# Side-chain changes in a minibinder for a ToxN/AbiQ family toxin

The target was a ToxN/AbiQ family toxin of a type III toxin-antitoxin system from Bacillota.

Target sequence: MKFSFYRADALYCDYLRKSDPCVPYTMDQKEARPFIGIVLTLNDYDYYAPLTSPKPKHLHMKNQVDFLKINGGVWGAINFNNMIPIHSDQLEHIDIRILPTDDKATVDYKNLLANQLSWCNTSANAASIIQKAEKLYRIITSKTARPQLAKRCCDFRVLEVAMDHYIDCQHMQDDPGLRSAMAKLNPVTHTQEQPVAHDKEQDWTH

Starting binder sequence: MKVRKLTDEEVEEAIRRLKEDPGFRERFEEFYMKYMPTDEGETFEDILNLLRNDPEFRNLLAHFLAEEAQ

In silico complex, binder last:
Amino acid sequence: MKFSFYRADALYCDYLRKSDPCVPYTMDQKEARPFIGIVLTLNDYDYYAPLTSPKPKHLHMKNQVDFLKINGGVWGAINFNNMIPIHSDQLEHIDIRILPTDDKATVDYKNLLANQLSWCNTSANAASIIQKAEKLYRIITSKTARPQLAKRCCDFRVLEVAMDHYIDCQHMQDDPGLRSAMAKLNPVTHTQEQPVAHDKEQDWTH
Amino acid sequence: MKVRKLTDEEVEEAIRRLKEDPGFRERFEEFYMKYMPTDEGETFEDILNLLRNDPEFRNLLAHFLAEEAQ
């Protein structure tokens, strides 16, 4: 298994959080939490789990069903309790290659990401990551989690429904047939004044 | 949605409230546990030090305060 790091689209995460307050907050740019994925694939849903940068407490904490330290906590941790389903359209792959123009802080951050990713992609650690994601999913969806665990974990089935709704809404906005049908319902504007709503990048320039 | 970065003064005010208001502290700890797994070894003072010094924790505090204001 080969993992990569991604940023999750902030508008998508905000949408999901309306259904589940356990969906992690994201930030743009360097402050954004990376997500590691794909940690689990079930029923056409691909799951991604956020990372936490190293904290002093990580050196003393024990791994839990929803939490895995990276290199004993030296390189932070993976928060499976906040893993979410994400469609590839809502992801931005993080390029961790160091560029000649990167400042020292960026170089240090990319080196941390490279260490985390290399650790995660060893055979044993990759297996552990998959096993934790799968076990947590089963516990939460079968409703067998203890109350404290359930309170801090995403409700995966609820988020799968929310994701489907989000993607369907985007599909409707981007569907040329639907736009054409809507233009016919409003014929005065469909030939000249009906600006196509904000589309995916490749459509708005045509 | 994004929140504005907190000033040091705003962080210290939130810390004073965490120390003085048990209900506010309980709601913050419940919020905190969703995003930052912890164990019995992490003390309240450890959490306060993270709020002062860690950008991820300051961002979480900003989100918590925004929710409390609603």

Binding was never measured; all structures and outcomes here are computed predictions.

## Trial 1: Lys34Glu and His63Met

The starting design, the first template, received two changes. Binder Lys34, in helix 2, lay against target Cys22 and made backbone hydrogen bonds to Asn81 and Asn82. Binder His63, in helix 4, rested on target Tyr25.

Once both changes were made, the predicted interaction was severely undermined, and the template was kept. The variant could not be placed reliably. Either the charge reversal or the lost ring could have been responsible.

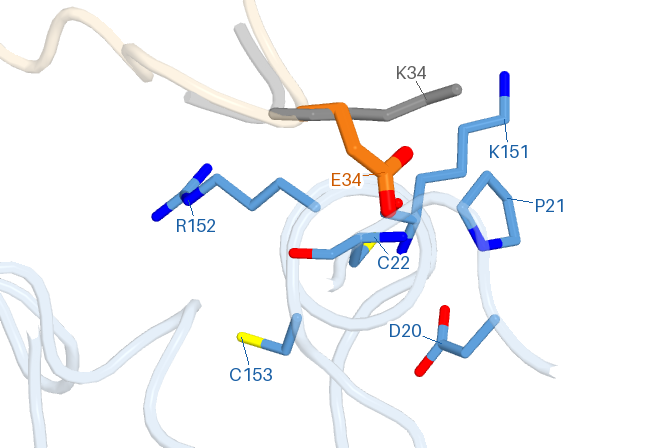
Lys34Glu overlaid on the template's pose, with the old side chain gray, the new one orange, and target residues including Cys22, Lys151 and Arg152 blue. The close-ups each come from a single predicted structure, whose polar contacts are dashed; the text goes by what most predictions agree on, which may be fewer bonds.

## Trial 2: Asp39Tyr

Binder Asp39, in the loop after helix 2, touched target Met61. The change to tyrosine seemed to hurt predicted binding and was dropped. No dependable complex emerged, but a bulky aromatic ring may fit poorly where a short carboxylate sat.

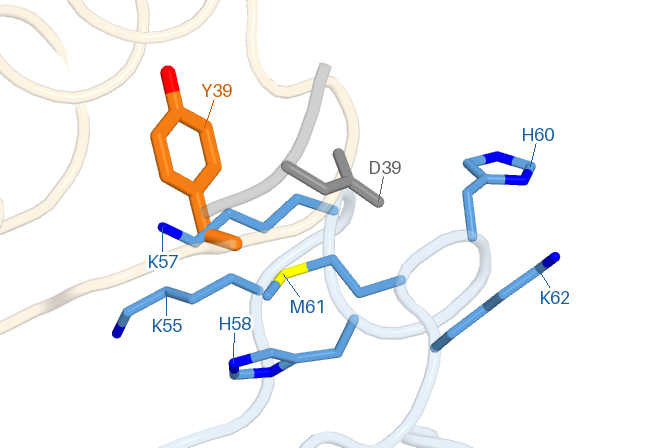
Asp39Tyr superimposed on the template's pose, near target His60, Met61 and Lys62.

## Trial 3: Asp54His

Binder Asp54, in the loop before helix 4, lay against target Lys55 and formed a salt bridge with it. The histidine variant was predicted to bind far worse, so aspartate stayed. The new contacts were uncertain. Histidine is mostly uncharged at neutral pH and probably could not replace a carboxylate as the lysine's partner.

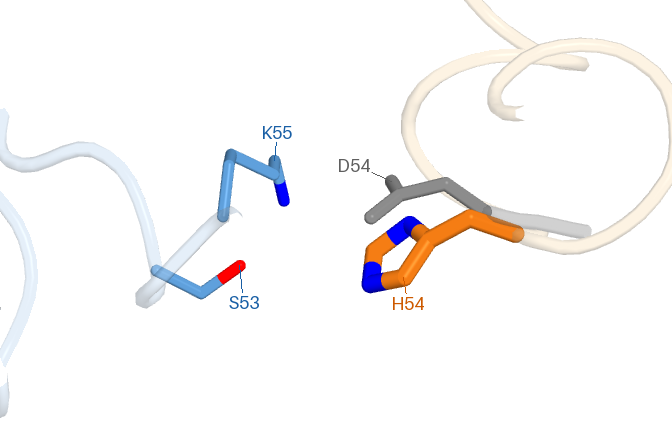
Asp54His overlaid on the template's pose, beside target Ser53 and Lys55.

## Trial 4: Pro37Ile

Binder Pro37, a loop residue, nestled against target Phe67 and Asn79 and made a backbone hydrogen bond to Lys57. Once it became isoleucine, the modelled interaction was greatly weakened, and the change was discarded. The binder had no clear placement. Proline's compact ring restricts the backbone, and a branched residue may have altered the loop's shape or crowded its neighbours.

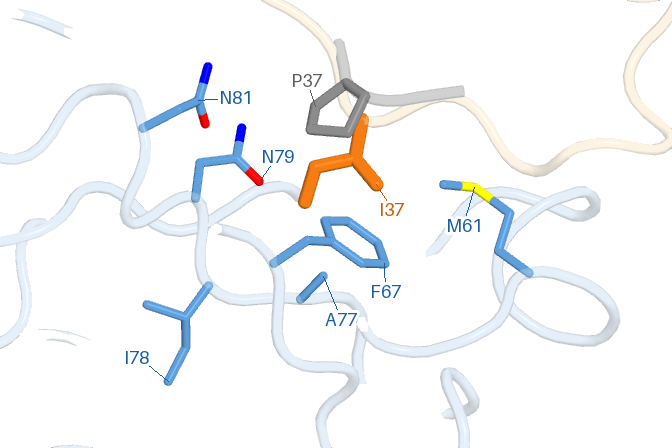
Pro37Ile laid onto the template's pose, among target Phe67, Asn79 and Asn81.

## Trial 5: His63Leu

Binder His63, the neighbour of target Tyr25, was now replaced alone. The change to leucine seemed to hurt predicted binding badly, and the template stood. No trustworthy arrangement was obtained. Hydrophobicity alone was apparently insufficient here, perhaps because the tyrosine is better matched by a flat, polar ring.

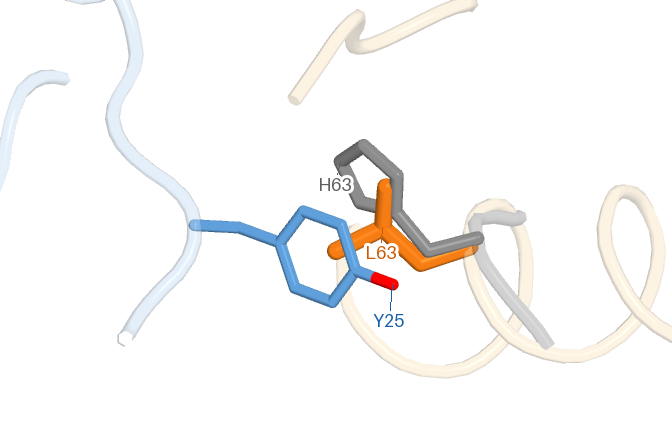
His63Leu superimposed on the template's pose, next to target Tyr25.

## Trial 6: Lys34Arg and Glu42Asp

Both changes conserved charge. Binder Lys34 touched target Cys22 and made backbone hydrogen bonds to Asn81 and Asn82, while binder loop residue Glu42 lay along target Lys57 in a salt bridge. This variant was predicted to bind better and became the template.

Arg34 kept the lysine's contacts and also reached target Pro21; Asp42 kept the salt bridge without the packing. Binder Met36 gained contact with target Lys55 and a backbone hydrogen bond to Lys57, and binder Thr38 met target Met61. Binder Tyr32 and Pro37 lost their hydrogen bonds to target Lys57, and Pro37 eased away from target Phe67. Arginine's broader end may have helped, but neither change was tested alone.

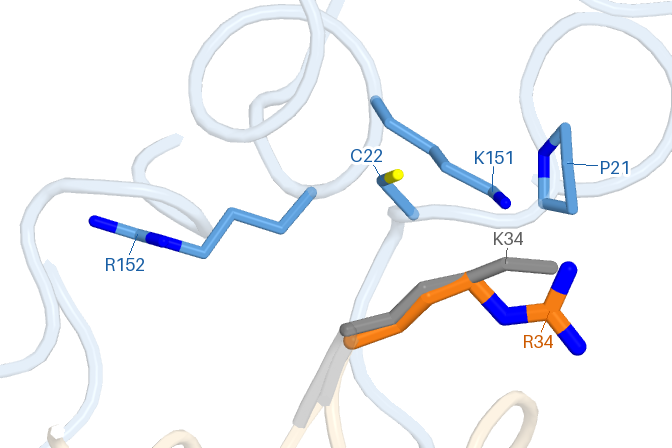
Lys34Arg with target Pro21, Cys22, Lys151 and Arg152.

## Trial 7: Tyr35Trp

Binder Tyr35, in helix 2, sat against target Cys22, Pro24 and Tyr25. It hydrogen-bonded to the backbone of target Pro21, while its own backbone bonded to Arg33 and Asn79. Once tryptophan was introduced, the predicted interaction was sharply undermined, and the template was retained. The new contacts could not be assigned with confidence; the double ring was probably too large for the site.

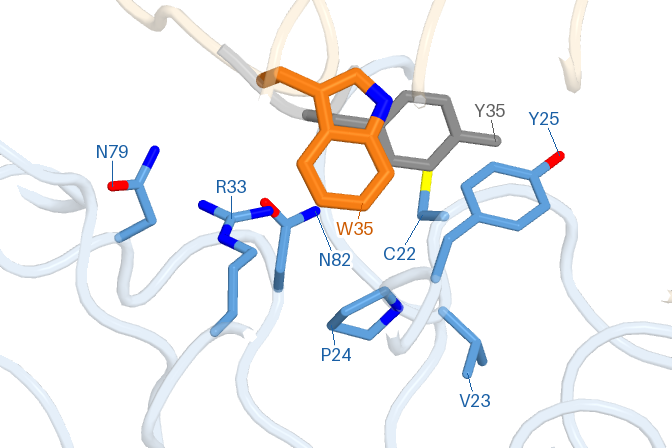
Tyr35Trp among target Cys22, Pro24, Tyr25 and Asn79.

## Trial 8: Asp39Glu

In this template, binder Asp39 touched target Met61 and hydrogen-bonded to the backbone of Lys62. The change to glutamate seemed to hurt modelled binding and was not adopted. Glu39 only grazed target Lys62 and Gln64. Since charge was unchanged and tyrosine had also fared worse, aspartate's short reach probably mattered.

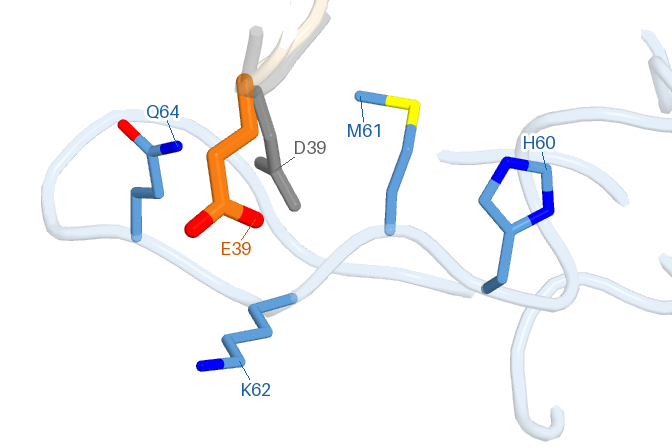
Asp39Glu beside target Met61, Lys62 and Gln64.

## Trial 9: His63Glu

Binder His63 still rested on target Tyr25. The glutamate variant was expected to bind far worse, and histidine remained. The prediction settled on no reliable complex. A flexible, charged side chain was presumably a poor substitute for a ring against the tyrosine.

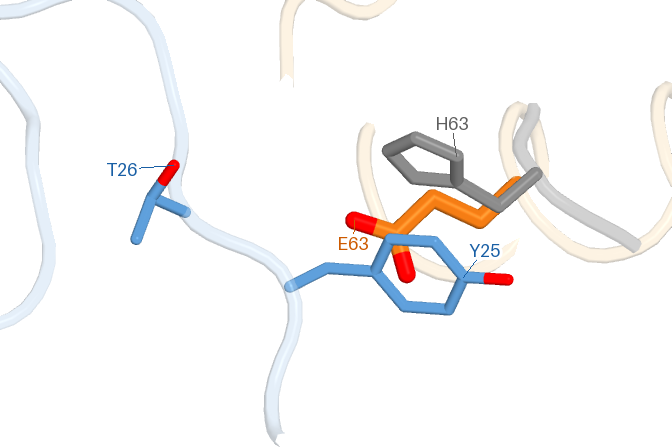
His63Glu overlaid on the template's pose, near target Tyr25 and Thr26.

## Trial 10: Phe31Asn and Asp42Ala

Binder Phe31, in helix 2, also leaned on target Tyr25, and binder Asp42 paired with target Lys57. Once they became asparagine and alanine, the computed interaction was heavily undermined, so neither change was kept. The binder's position was unresolved. Losing the aromatic contact, the salt bridge or both could account for the result.

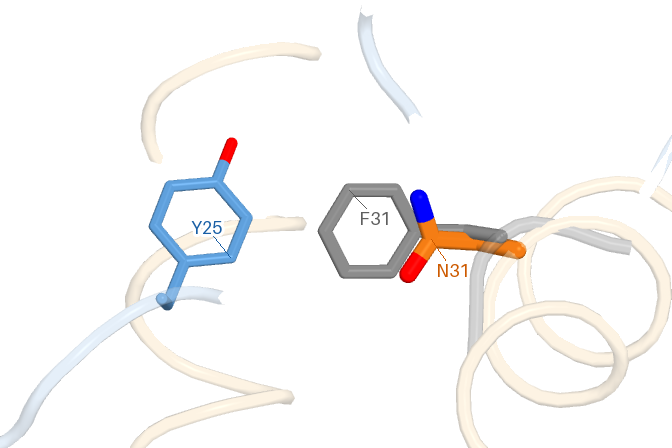
Phe31Asn laid onto the template's pose, beside target Tyr25.

## Trial 11: Pro37Ile and Leu50Gln

Binder Pro37 now made only glancing contacts, including with target Phe67 and Asn79, while binder Leu50, in helix 3, lay against target Lys55. The paired change seemed to hurt predicted binding severely and was set aside. No credible placement resulted. Pro37Ile had been damaging alone and may have sufficed again, leaving the effect of Leu50Gln unknown.

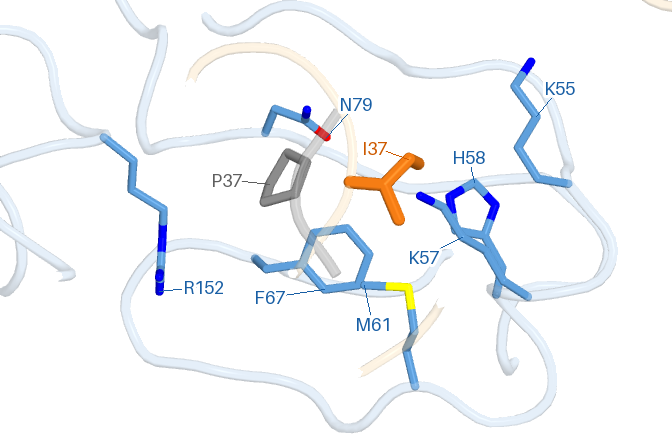
Pro37Ile superimposed on the template's pose, with target Lys57, Met61, Phe67 and Asn79.

## Trial 12: Phe57Thr

Binder Phe57, in helix 4, had no consistent contact with the target in this template. The threonine variant was predicted to bind far better and became the template.

Thr57 merely brushed target Lys55. Elsewhere, binder Pro37 settled against target Phe67 and Asn79, and binder Glu56 against target Ser53. Binder Met36 lost its backbone hydrogen bond to target Lys57, and binder Thr38 its contact with target Met61. Threonine's own contacts did not explain so large a gain; removing a bulky ring may have let other parts of the binder seat better.

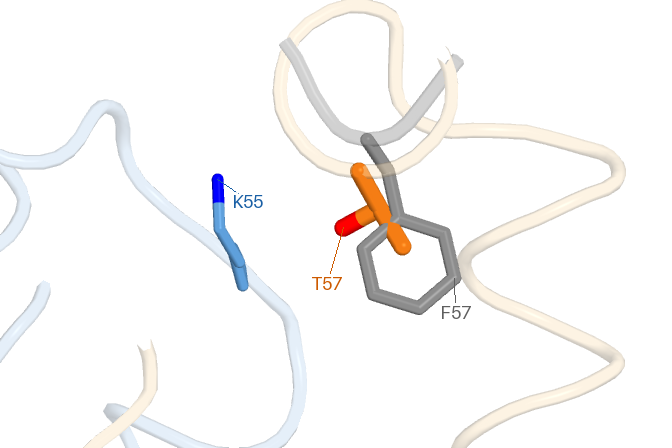
Phe57Thr near target Lys55.

## Trial 13: Tyr35Phe

Binder Tyr35 lay against target Cys22, Pro24 and Tyr25, with its hydroxyl bonded to the backbone of Pro21. Once the change to phenylalanine removed that hydroxyl, the predicted interaction was strengthened, and the variant became the template.

Phe35 kept the ring contacts and the backbone hydrogen bond to target Asn79, while binder Glu56 lost contact with target Met27. A hydroxyl must shed water to enter an interface, and its hydrogen bond here may not have repaid that cost.

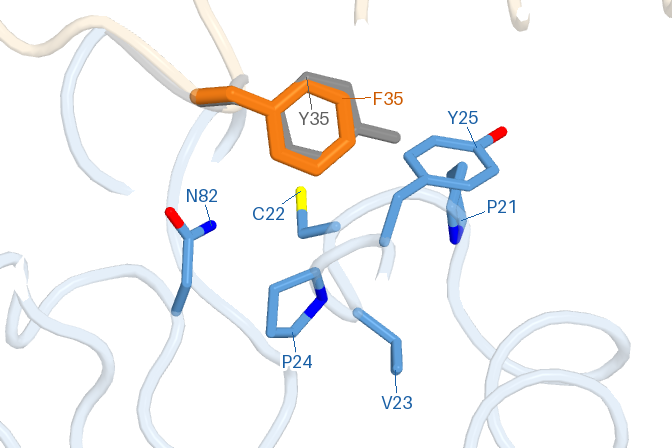
Tyr35Phe among target Pro21, Cys22, Pro24 and Tyr25.

## Trial 14: Phe35His

Binder Phe35, seated on target Cys22, Pro24 and Tyr25, was exchanged for histidine. The change seemed to hurt predicted binding greatly, and phenylalanine stayed.

His35 restored the hydrogen bond to the backbone of target Pro21 but lost the Pro24 contact and the backbone bond to Asn79. Binder Met36 gained contact with target Lys57, while binder Pro37 and Glu56 lost packing against target Arg152 and Thr52, respectively. Together with tryptophan and tyrosine, this suggested that a nonpolar ring of suitable size mattered more than bonding to Pro21.

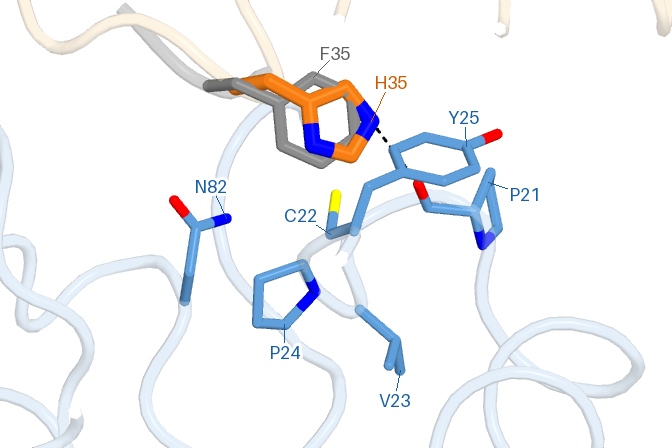
Phe35His with target Pro21, Cys22, Pro24 and Tyr25.

## Trial 15: Asp54Pro

Binder Asp54 still lay against target Lys55 in a salt bridge. The proline variant was predicted to bind far worse and was discarded. Its contacts could not be trusted. As with histidine, the missing negative charge was a likely cause, and proline may also have strained the loop.

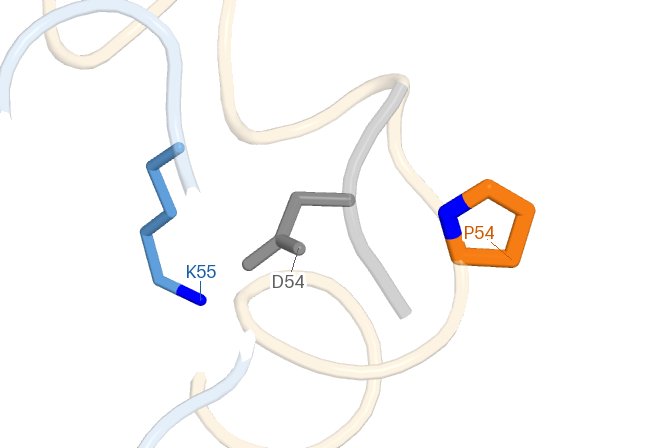
Asp54Pro overlaid on the template's pose, beside target Lys55.

## Trial 16: His63Glu

Binder His63, still touching target Tyr25, was again replaced by glutamate, now in a template carrying Thr57 and Phe35. Once the change was made, the modelled interaction was severely undermined, and the template stood. Again no reliable complex formed, suggesting that gains elsewhere had not made this ring dispensable.

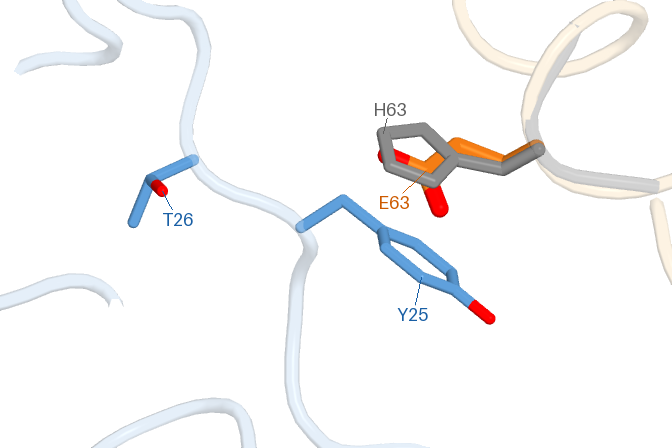
His63Glu laid onto the template's pose, with target Tyr25 and Thr26.

## Trial 17: Lys2Tyr and Glu67Met

Binder Lys2, near the amino terminus, lightly touched target Asp28, and binder Glu67, in helix 4, hydrogen-bonded to target Tyr25. The paired change seemed to do little to predicted binding, so the template was kept. Tyr2 rested on target Met27, while Met67 only skimmed Tyr25. Both positions may be tolerant, or a gain at one may have offset a loss at the other.

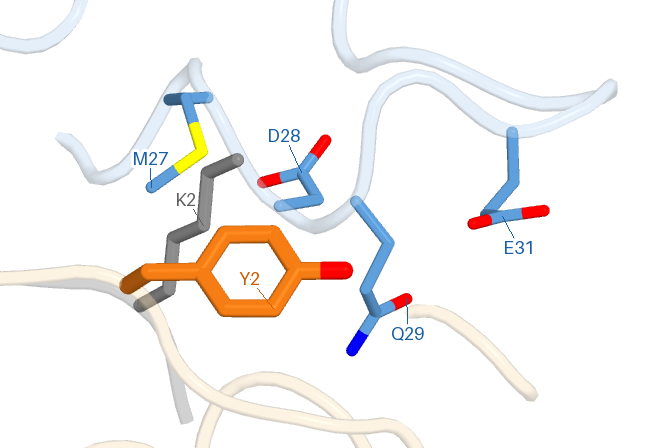
Lys2Tyr near target Met27, Asp28 and Gln29.

## Trial 18: Glu67Asn

Binder Glu67, hydrogen-bonded to target Tyr25, was changed alone. The asparagine variant was expected to bind about as well as the template and did not replace it. Asn67 kept the hydrogen bond, suggesting that this contact needed no negative charge.

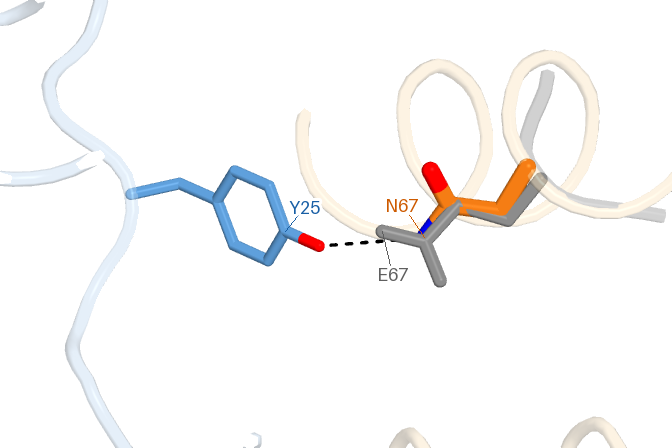
Glu67Asn beside target Tyr25.

## The design with Lys34Arg, Tyr35Phe, Glu42Asp and Phe57Thr

The best design overall was the template from trial 13. It had a confidently modelled interface and was predicted to bind far better than the start.

Final binder sequence: MKVRKLTDEEVEEAIRRLKEDPGFRERFEEFYMRFMPTDEGDTFEDILNLLRNDPETRNLLAHFLAEEAQ

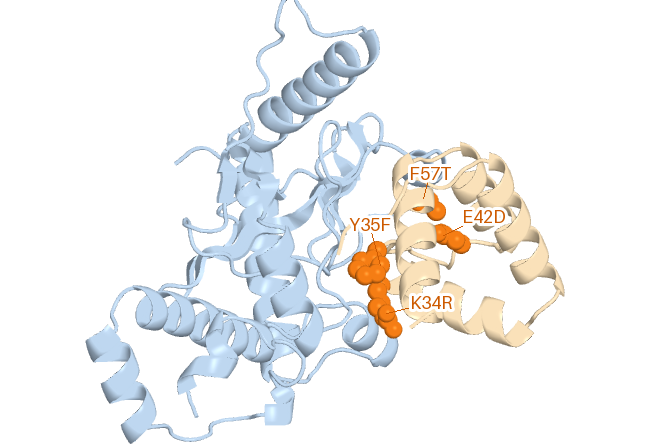
The whole final complex, with the target pale blue, the binder pale orange and the side chains that differ from the start as orange spheres.

## What the target wants from a binder

The predictions favored rings around target Tyr25, supplied by binder Phe31, Phe35 and His63. Position 35, which also covered target Cys22 and Pro24, did best with phenylalanine, less well with tyrosine and poorly with tryptophan or histidine. Every variant lacking His63 fared far worse, whereas Phe31 was changed only in a pair.

They also favored acidic partners for the target's lysines: binder Asp54 for Lys55 and, on evidence from paired changes, binder Asp42 for Lys57. Arg34 accompanied Asp42 in an improvement, without separate credit. The binder loop after helix 2 did best with proline at 37, against target Phe67 and Asn79, and a short aspartate at 39, by target Met61 and Lys62.

At binder position 57, small threonine was strongly preferred to phenylalanine despite little direct contact, while position 67 accepted a neutral hydrogen-bonding group. The predictions argued against enlarging binder residues 37 and 39, removing the charge at 54, or giving up ring packing at 35 for an extra hydrogen bond.